Redesigning an antibody Fv against 8-oxo-dGTP diphosphatase

The target, a Planctomycetota 8-oxo-dGTP diphosphatase: MVAVVARRSRLLLIRRSDQVSAPGKFCFPGGAIEEGETEEEAVVRELREELGVRVQPVRRVWESCTEWGVHLSWWQSRLADDAPIVPNAAEVSHIGWYTIPEILGLSDLLSSNRQFLQKVLAGDIQLDLEP

The starting antibody: VH: EVQLVQSGAEVKKPGSSVKVSCKASGGTFRRSPISWVRQAPGQGLEWMGGIAVEDDVTNYAQKFQGRVTITADESTSTAYMELSSLRSEDTAVYYCARFHPEAPDSVASWGQGTLVTVSS VL: NFMLTQPHSVSESPGKTVTISCTRSSGGKMKDYTYWYQQRPGSAPTTVIYRNDKRPSGVPDRFSGSIDSSSNSASLTISGLKTEDEADYYCQSADSRNSQHVFGGGTKLTVL

Computed backbone of the complex, before any changes:
């Protein structure tokens, strides 16, 4: 699953650490769904584990297949509080809040994430940027 | 029609390395990952790793981590797999294959296979 | 990591229907896409099903794929069996948790 967290017309992105696959790439936060876990539960758990934040899943906005054959569920979510973001340095080297044009200007953005944002700009996916 | 053409058979000694090439034709090299899969005589298919050229991302099977290096040259539409510290158990046919993303023009192709024989 | 379990062999007569199973053992539900490959003796594999249930161009529509979430399995179904369908069949899926890919052990289909 992938979490799309919006705040004040900006989206939360991470930069992957050197210790994980696709090292140094920018992407939306996310991870695998564990056994017995719903998509919503996975969003909550992964954001807590990767970023130390509490989020509220709102709705699935898209589903995609990566070039590796991995199924992705894209969940619009919002921060549950104003607590500081504390990245897990083993997995995440950087976090930031970006506008969509800023994200599309990143040279190291994963292609699956670029595809998502291109569909948002085309109007194929509706996001609430001011939740 | 023919999408993936591999380099020819090789005979190697234990402890050496082999580098197998896989040339893609058809103009979509960048969008489809190239995976490497081997098959020992009388055995099944075993994934070794792959490269997503568009993202410049390489993933390796845990079994081969540290012995396999997968690279790509976009200018020649060619992927490479190098396996080091060869053992007799590495005798197999090595295939390159494209993963199957969304579109029909990304239809999976398998290379013809490259026999690597490791013998003293 | 998970394993994909296939029957070692299946057999059936020409004109009949066969189903080959691919069951995910341990490590969670089968949620990533499943692919199916055909390999005739002495030949490279070819893809017969991608992304669970889709056929590449040139694969006959008598080949079909499905997912059964209740049994945590994928299936390849071949109707109207022909002698040319005699081959080994492999399923494959991603393990998104560790960026690995897993093949089933393969199923030898005999057409008698």
């Amino acid at each position: 699953m992938v979490a799309v967290v919006a705040r004040r017309s900006r989206l939360l992105l991470i930069r992957r650490s050197d210790q994980v696959s696709a090292p140094g790439k920018f992407c939306f936060p996310g991870g695998a769904i564990e056994e017995g876990e719903t998509e919503e539960e996975a969003v909550v758990r992964e954001l807590r584990e990767e970023l130390g934040v509490r989020v509220q899943p709102v709705r699935r906005v898209w589903e995609s297949c990566t070039e590796w054959g991995v199924h992705l569920s894209w969940w619009q979510s919002r921060l549950a509080d104003d607590a500081p973001i504390v990245p897990n340095a083993a997995e995440v080297s950087h976090i930031g809040w970006y506008t969509i044009p800023e994200i599309l200007g990143l040279s190291d953005l994963l292609s699956s994430n670029r595809q998502f944002l291109q569909k948002v700009l085309a109007g194929d996916i509706q996001l609430d940027l001011e939740p | 029609e023919v999408q993936l053409v591999q380099s020819g058979a090789e005979v190697k000694k234990p402890g050496s390395s082999v580098k197998v090439s896989c040339k893609a034709s058809g103009g979509t090299f960048r969008r489809s990952p190239i995976s490497w899969v081997r098959q020992a005589p009388g055995q099944g298919l075993e994934w070794m790793g792959g490269i997503a050229v568009e993202d410049d991302v390489t993933n390796y099977a845990q079994k081969f981590q540290g012995r396999v290096t997968i690279t790509a040259d976009e200018s020649t539409s060619t992927a490479y797999m190098e396996l080091s510290s060869l053992r007799s158990e590495d005798t197999a046919v090595y295939y390159c294959a494209r993963f199957h993303p969304e579109a029909p023009d990304s239809v999976a192709s398998w290379g013809q296979g490259t026999l690597v024989t490791v013998s003293s | 990591n998970f394993m994909l379990t296939q029957p070692h062999s299946v057999s059936e007569s020409p004109g009949k229907t066969v189903t080959i199973s691919c069951t995910r053992s341990s490590g969670g539900k089968m949620k990533d896409y499943t692919y199916w490959y055909q390999q005739r003796p002495g030949s490279a594999p070819t893809t017969v099903i991608y992304r669970n249930d889709k056929r590449p161009s040139g694969v006959p529509d008598r080949f079909s794929g499905s997912i059964d979430s209740s049994s945590n399995s994928a299936s390849l179904t071949i109707s109207g069996l022909k002698t040319e369908d005699e081959a080994d069949y492999y399923c494959q899926s991603a393990d998104s948790r560790n960026s690995q890919h897993v093949f089933g052990g393969g199923t030898k289909l005999t057409v008698l």

The site centres on target Cys65 to His71, flanked by patches around Lys25, Glu35 and Ser111. Antibody residues are marked VH or VL and numbered sequentially along each chain. However plausible they look, all structures and binding effects here are computed, not measured. Each mutant is built from and compared with the working design, the best so far.

Problem: With VH D55M/N59W and VL G27R, would you expect a stronger or weaker binder?

Solution: Much weaker, by prediction. VH Asp55 originally hydrogen-bonds to target Lys25 and Ser111, VH Asn59 rests against target Trp68, and VL Gly27 grazes target Glu35. Methionine cannot copy aspartate's polar contacts, but the mutant cannot be placed reliably and no replacement is isolated.

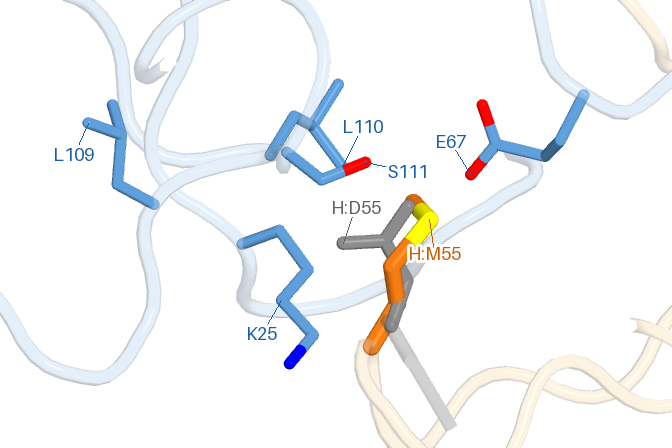
VH D55M near target Lys25, Glu67 and Ser111, with the old side chain gray, the new orange and target residues blue. In every panel, a dashed line is a polar contact in that particular model; a bond that most other predictions lack is treated as absent in the text.

Problem: Consider VH E54N/V57Y. Is it worth making?

Solution: Probably not; binding is predicted to fall. In CDR-H2, VH Glu54 lies against target Ser111, and VH Val57 against target Ala22. Tyrosine may crowd that spot, though the new contacts are uncertain.

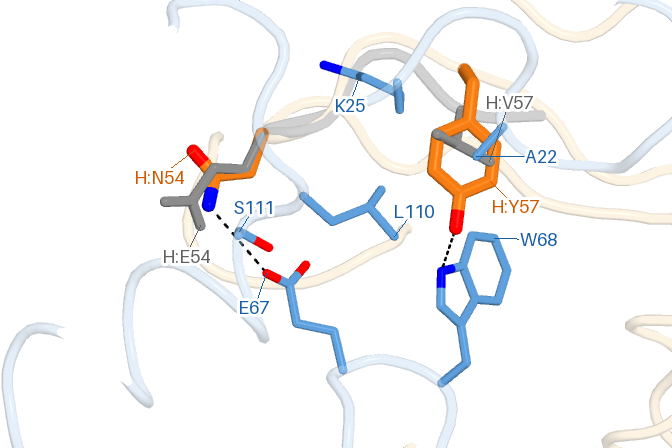
VH E54N/V57Y near target Ala22, Trp68 and Ser111.

Problem: Say whether VH F99K with VL Y33D raises binding.

Solution: It doesn't; predicted binding drops steeply. VL Tyr33 contacts target Cys65 and His71 and shares a backbone hydrogen bond with target Gly69, while VH Phe99 grazes target Glu67. No dependable complex emerges, but aspartate's charge may suit the Cys65 surface poorly.

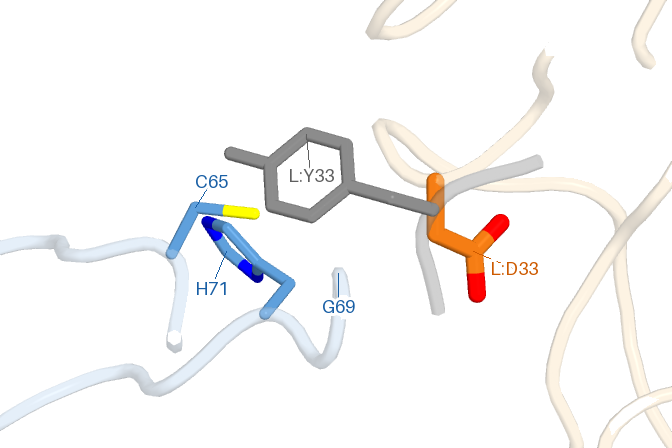
VL Y33D near target Cys65, Gly69 and His71.

Problem: Does VH V57Y with VL D32Q reduce affinity?

Solution: Yes, it reduces predicted affinity. VL Asp32 sits against target Val70 and hydrogen-bonds to the backbone of target His71. Glutamine may be too long for that bond, or tyrosine too large beside target Ala22. The mutant's placement is too uncertain to decide.

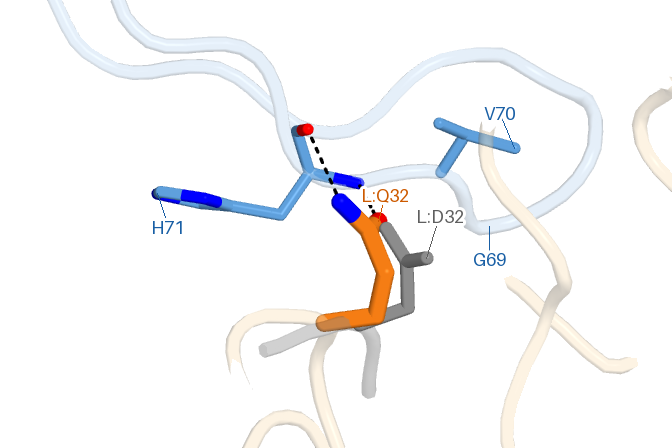
VL D32Q near target Gly69, Val70 and His71.

Problem: If the working design acquires VL Y33P, which way does binding move?

Solution: Upward, by prediction, and the replacement is kept. Proline retains the contact with target Cys65 while giving up Gly69 and His71. Elsewhere, the hydrogen bond to target Lys25 passes from VH Asp55 to VH Glu54, VH Val57 reaches target Trp68, and VL Arg97 leaves target Ala32. Proline restricts the backbone, so it may hold CDR-L1 in a useful shape.

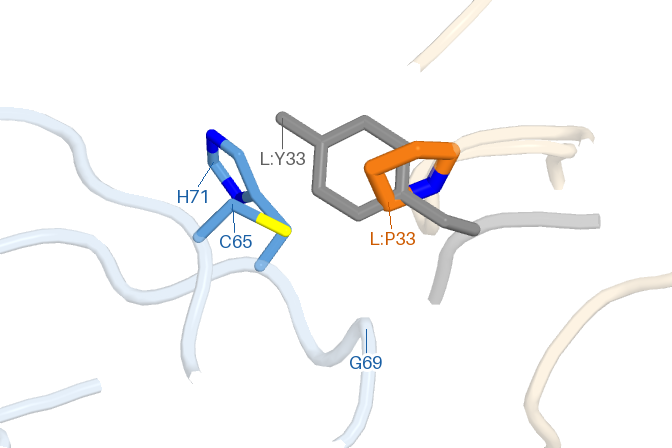
VL Y33P near target Cys65, Gly69 and His71.

Problem: Would VH R31M with VL D32L give a stronger or weaker binder?

Solution: Far weaker in the model, with no reliable placement. VH Arg31 only brushes target Glu67, whereas VL Asp32 bonds to the backbone of target His71. Leucine's side chain cannot hydrogen-bond, which may contribute, although the two replacements are not separated.

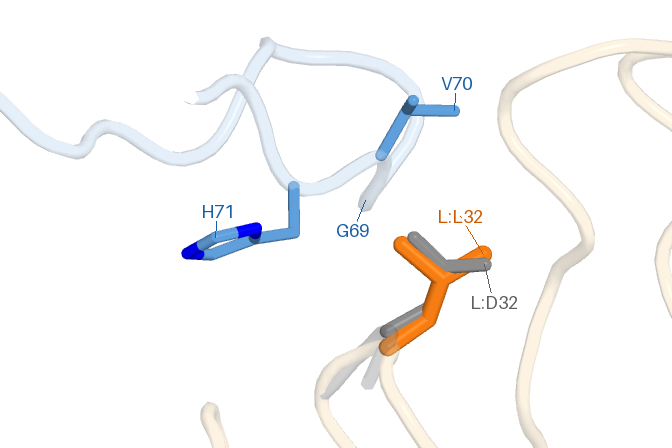
VL D32L, overlaid on the earlier complex, near target Gly69, Val70 and His71.

Problem: Is VH P33T/A52G/E54N worth making?

Solution: Probably not; a large loss of binding is predicted. VH Pro33 and Ala52 both lie against target Trp68, and VH Glu54 contacts target Lys25 and Ser111. Threonine adds polarity and glycine removes a methyl group, perhaps weakening the nonpolar cover around the tryptophan. The new contacts are unresolved.

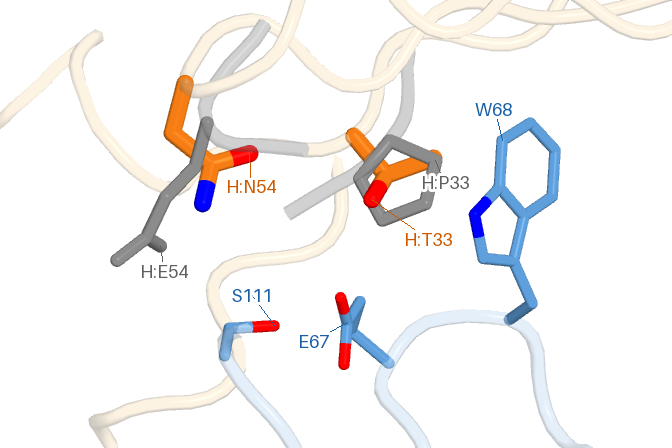
VH P33T/E54N, overlaid on the earlier complex, near target Glu67, Trp68 and Ser111.

Problem: Say whether VL D32Y raises binding.

Solution: It doesn't; modelled binding falls sharply. This lone replacement shows that the position is sensitive. No trustworthy complex is available, but a bulky ring probably cannot fit where aspartate reaches the backbone of target His71.

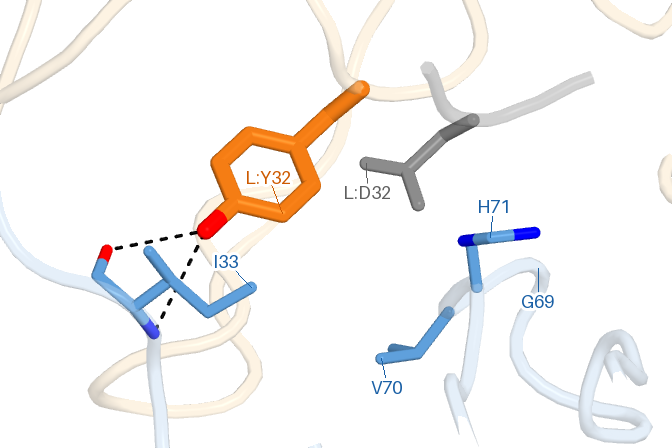
VL D32Y near target Ile33, Val70 and His71.

Problem: Does VH S32K/S35E reduce affinity?

Solution: Yes, computed affinity declines. Neither serine does much at the interface, while VH Lys32 forms a salt bridge with target Glu67 and VH Glu35 meets target Trp68. VL Arg97 regains target Ala32, but VH Glu54 loses its bond to target Lys25. Burying a charge beside tryptophan may cost more than the new contacts repay.

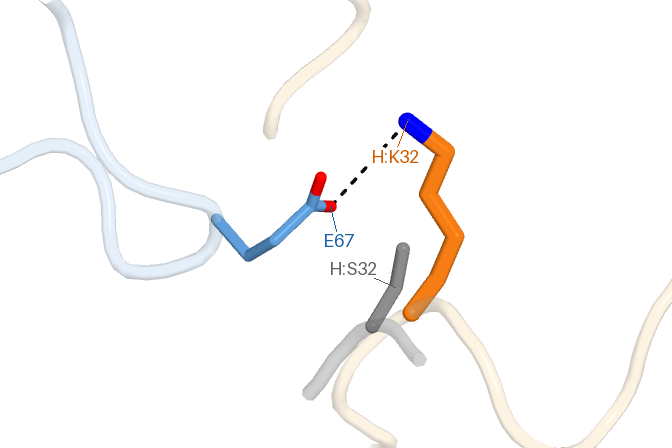
VH S32K near target Glu67.

Problem: If the working design acquires VH E54Q, where does binding go?

Solution: Probably nowhere; predicted binding stays about level, and VH Glu54 remains. Glutamine keeps the contact with target Ser111, the bond to target Lys25 returns to VH Asp55, and VH Val57 leaves target Trp68. The charge at VH position 54 seems dispensable.

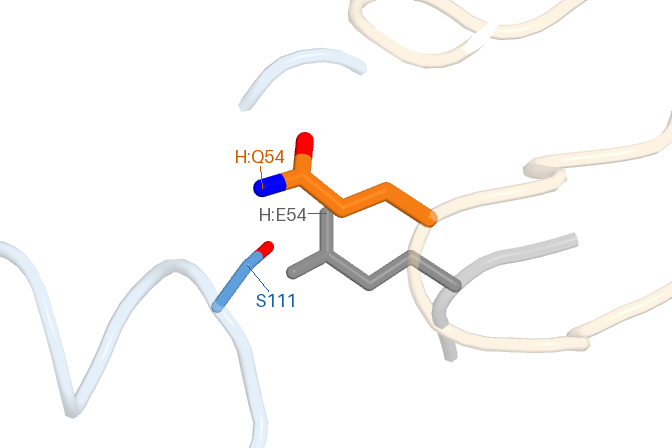
VH E54Q near target Ser111.

Problem: With VL K31R/D32N, would you expect a stronger or weaker binder?

Solution: Stronger, by prediction, and both replacements carry forward. VL Lys31 only skims target His71, while arginine settles against target Ile33. VL Asn32 keeps the bond to the target His71 backbone and adds contact with target Val70, plausibly because asparagine matches aspartate in size and still hydrogen-bonds. Among other shifts, VL His101 bonds to the backbone of target Trp68. Neither replacement can take sole credit.

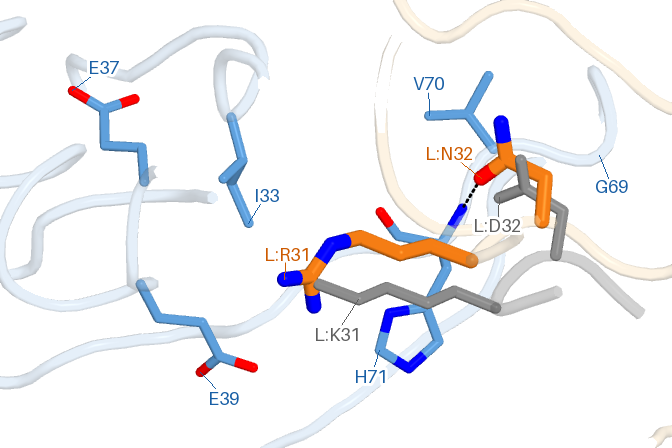
VL K31R/D32N near target Ile33, Val70 and His71.

Problem: Consider VH D55W/H100Y. Is it worthwhile?

Solution: Probably not; binding is predicted to fall a long way. VH Asp55 hydrogen-bonds to target Lys25 and Ser111, and VH His100 bonds to the backbone of target Thr66 and touches Glu67. Larger rings could disrupt either arrangement, though the mutant has no dependable placement.

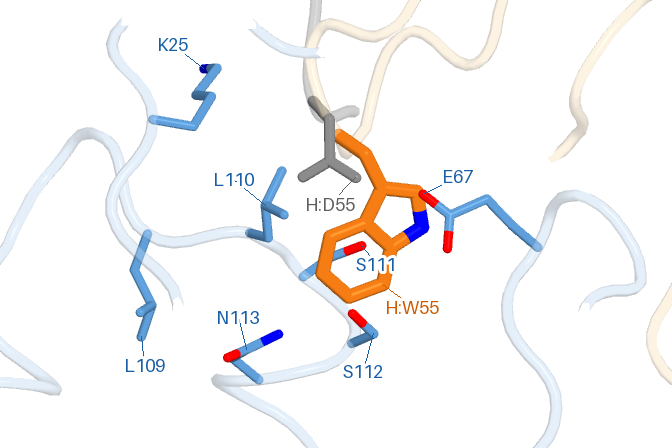
VH D55W, overlaid on the earlier complex, near target Lys25, Leu110 and Ser111.

Problem: Say whether VL G28Q/D95P raises binding.

Solution: It doesn't; it greatly lowers predicted binding. VL Gly28 grazes target Glu35, whereas glutamine gains a hydrogen bond to the backbone of target Ile33. VL position 95 hardly reaches target Val70 before or after. These contacts do not explain the loss; altered loop shapes might.

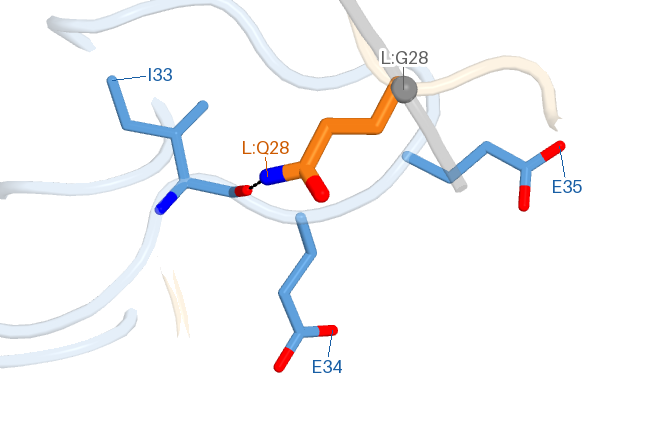
VL G28Q near target Ile33, Glu34 and Glu35.

Problem: Does VH P33V/F99K with VL H101P reduce affinity?

Solution: No, it raises predicted affinity, and all three join the working design. VH Val33 keeps proline's contacts with target Glu67 and Trp68. VH Lys99 just reaches target Glu67, where phenylalanine had no steady contact, and VL Pro101 gives up histidine's bond to target Trp68. VH Trp47 now meets that tryptophan, while VH Ala52 shifts to target Glu67. Repacking and charge attraction may both help, but their shares are unknown.

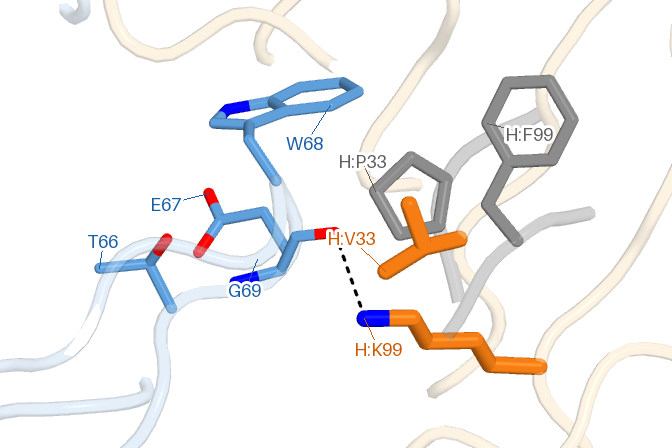
VH P33V/F99K near target Glu67 and Trp68.

Problem: If the working design acquires VH D55E and VL P101V, which way does binding move?

Solution: Far downward, by prediction. VH Glu55 keeps aspartate's hydrogen bonds to target Ser111 but loses the one to Lys25. VL Val101 presses more closely on target Trp68, which trades VH Trp47 and Asn59 for other neighbours. Either the longer acid or this rearrangement could be responsible.

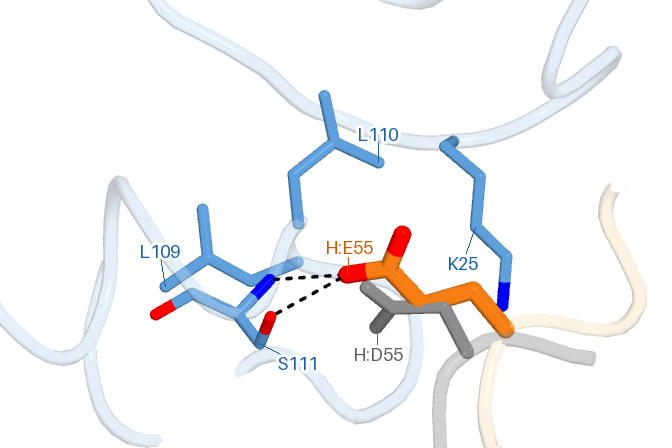
VH D55E near target Lys25, Leu110 and Ser111.

Problem: Would VH H100D/E102F give a stronger or weaker binder?

Solution: Stronger in the model, and both are kept. Neither CDR-H3 position has a steady target contact beforehand, and VH Asp100 still has none. VH Phe102 lies across target Ser111, Ser112 and Gln115, and VH Pro101 now meets target Glu67. Covering that helix with a ring is a plausible benefit, though aspartate may help indirectly.

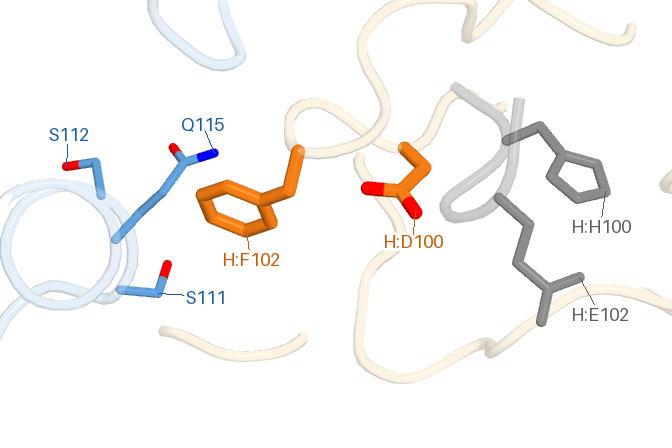
VH H100D/E102F near target Ser111, Ser112 and Gln115, with the old binder overlaid on the new complex.

Problem: Is VH N59W with VL G28Y worth making?

Solution: Probably not; predicted binding falls heavily. VH Trp59 contacts target Trp68 as asparagine does, while VL Tyr28 loses glycine's faint touch on target Glu35. Some VL contacts appear elsewhere, and VH Ala52 leaves target Glu67. The contacts offer no clear reason for so large a drop.

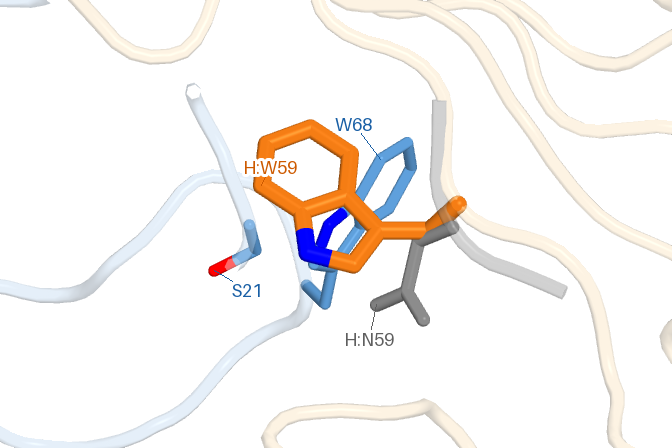
VH N59W near target Ser21 and Trp68.

The best design overall: VH: EVQLVQSGAEVKKPGSSVKVSCKASGGTFRRSVISWVRQAPGQGLEWMGGIAVEDDVTNYAQKFQGRVTITADESTSTAYMELSSLRSEDTAVYYCARKDPFAPDSVASWGQGTLVTVSS VL: NFMLTQPHSVSESPGKTVTISCTRSSGGKMRNPTYWYQQRPGSAPTTVIYRNDKRPSGVPDRFSGSIDSSSNSASLTISGLKTEDEADYYCQSADSRNSQPVFGGGTKLTVL

It carries VH P33V/F99K/H100D/E102F and VL K31R/D32N/Y33P/H101P. It is predicted to bind far better than the starting antibody, and its interface is modelled with confidence.

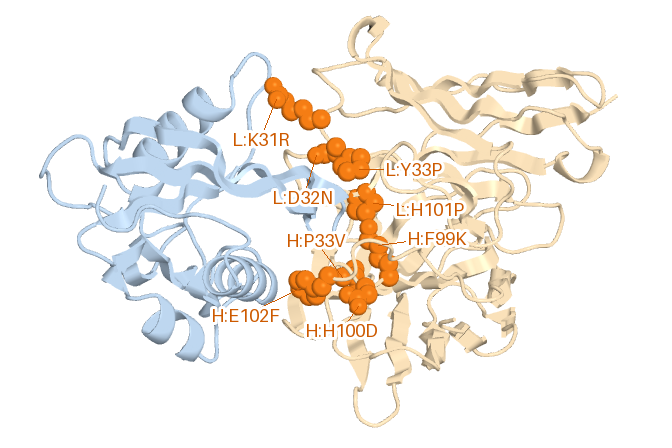
The final complex, with the target pale blue, the binder pale orange and side chains that differ from the start as orange spheres.

The predictions favor enclosing target Glu67 and Trp68 with VH Val33, Trp47, Ala52, Asn59 and Pro101, a mostly nonpolar set. Around target Ser111, they favor a short hydrogen-bonding aspartate at VH 55 and an aromatic ring at VH 102, tested together with VH Asp100, while VH 54 accepts glutamate or glutamine. In CDR-L1, they favor proline at VL 33 against target Cys65 and a short polar side chain at VL 32 for the target His71 backbone, accompanied by VL Arg31, which ends up bonded to the backbone of target Glu37.

They disfavor bulk at VL 32. On the less direct evidence of combined replacements, they also disfavor longer side chains at VH 55, tyrosine at VH 57, tryptophan at VH 59, an acid at VH 35 and replacing VL Gly28. A new salt bridge or hydrogen bond does not by itself ensure better predicted binding.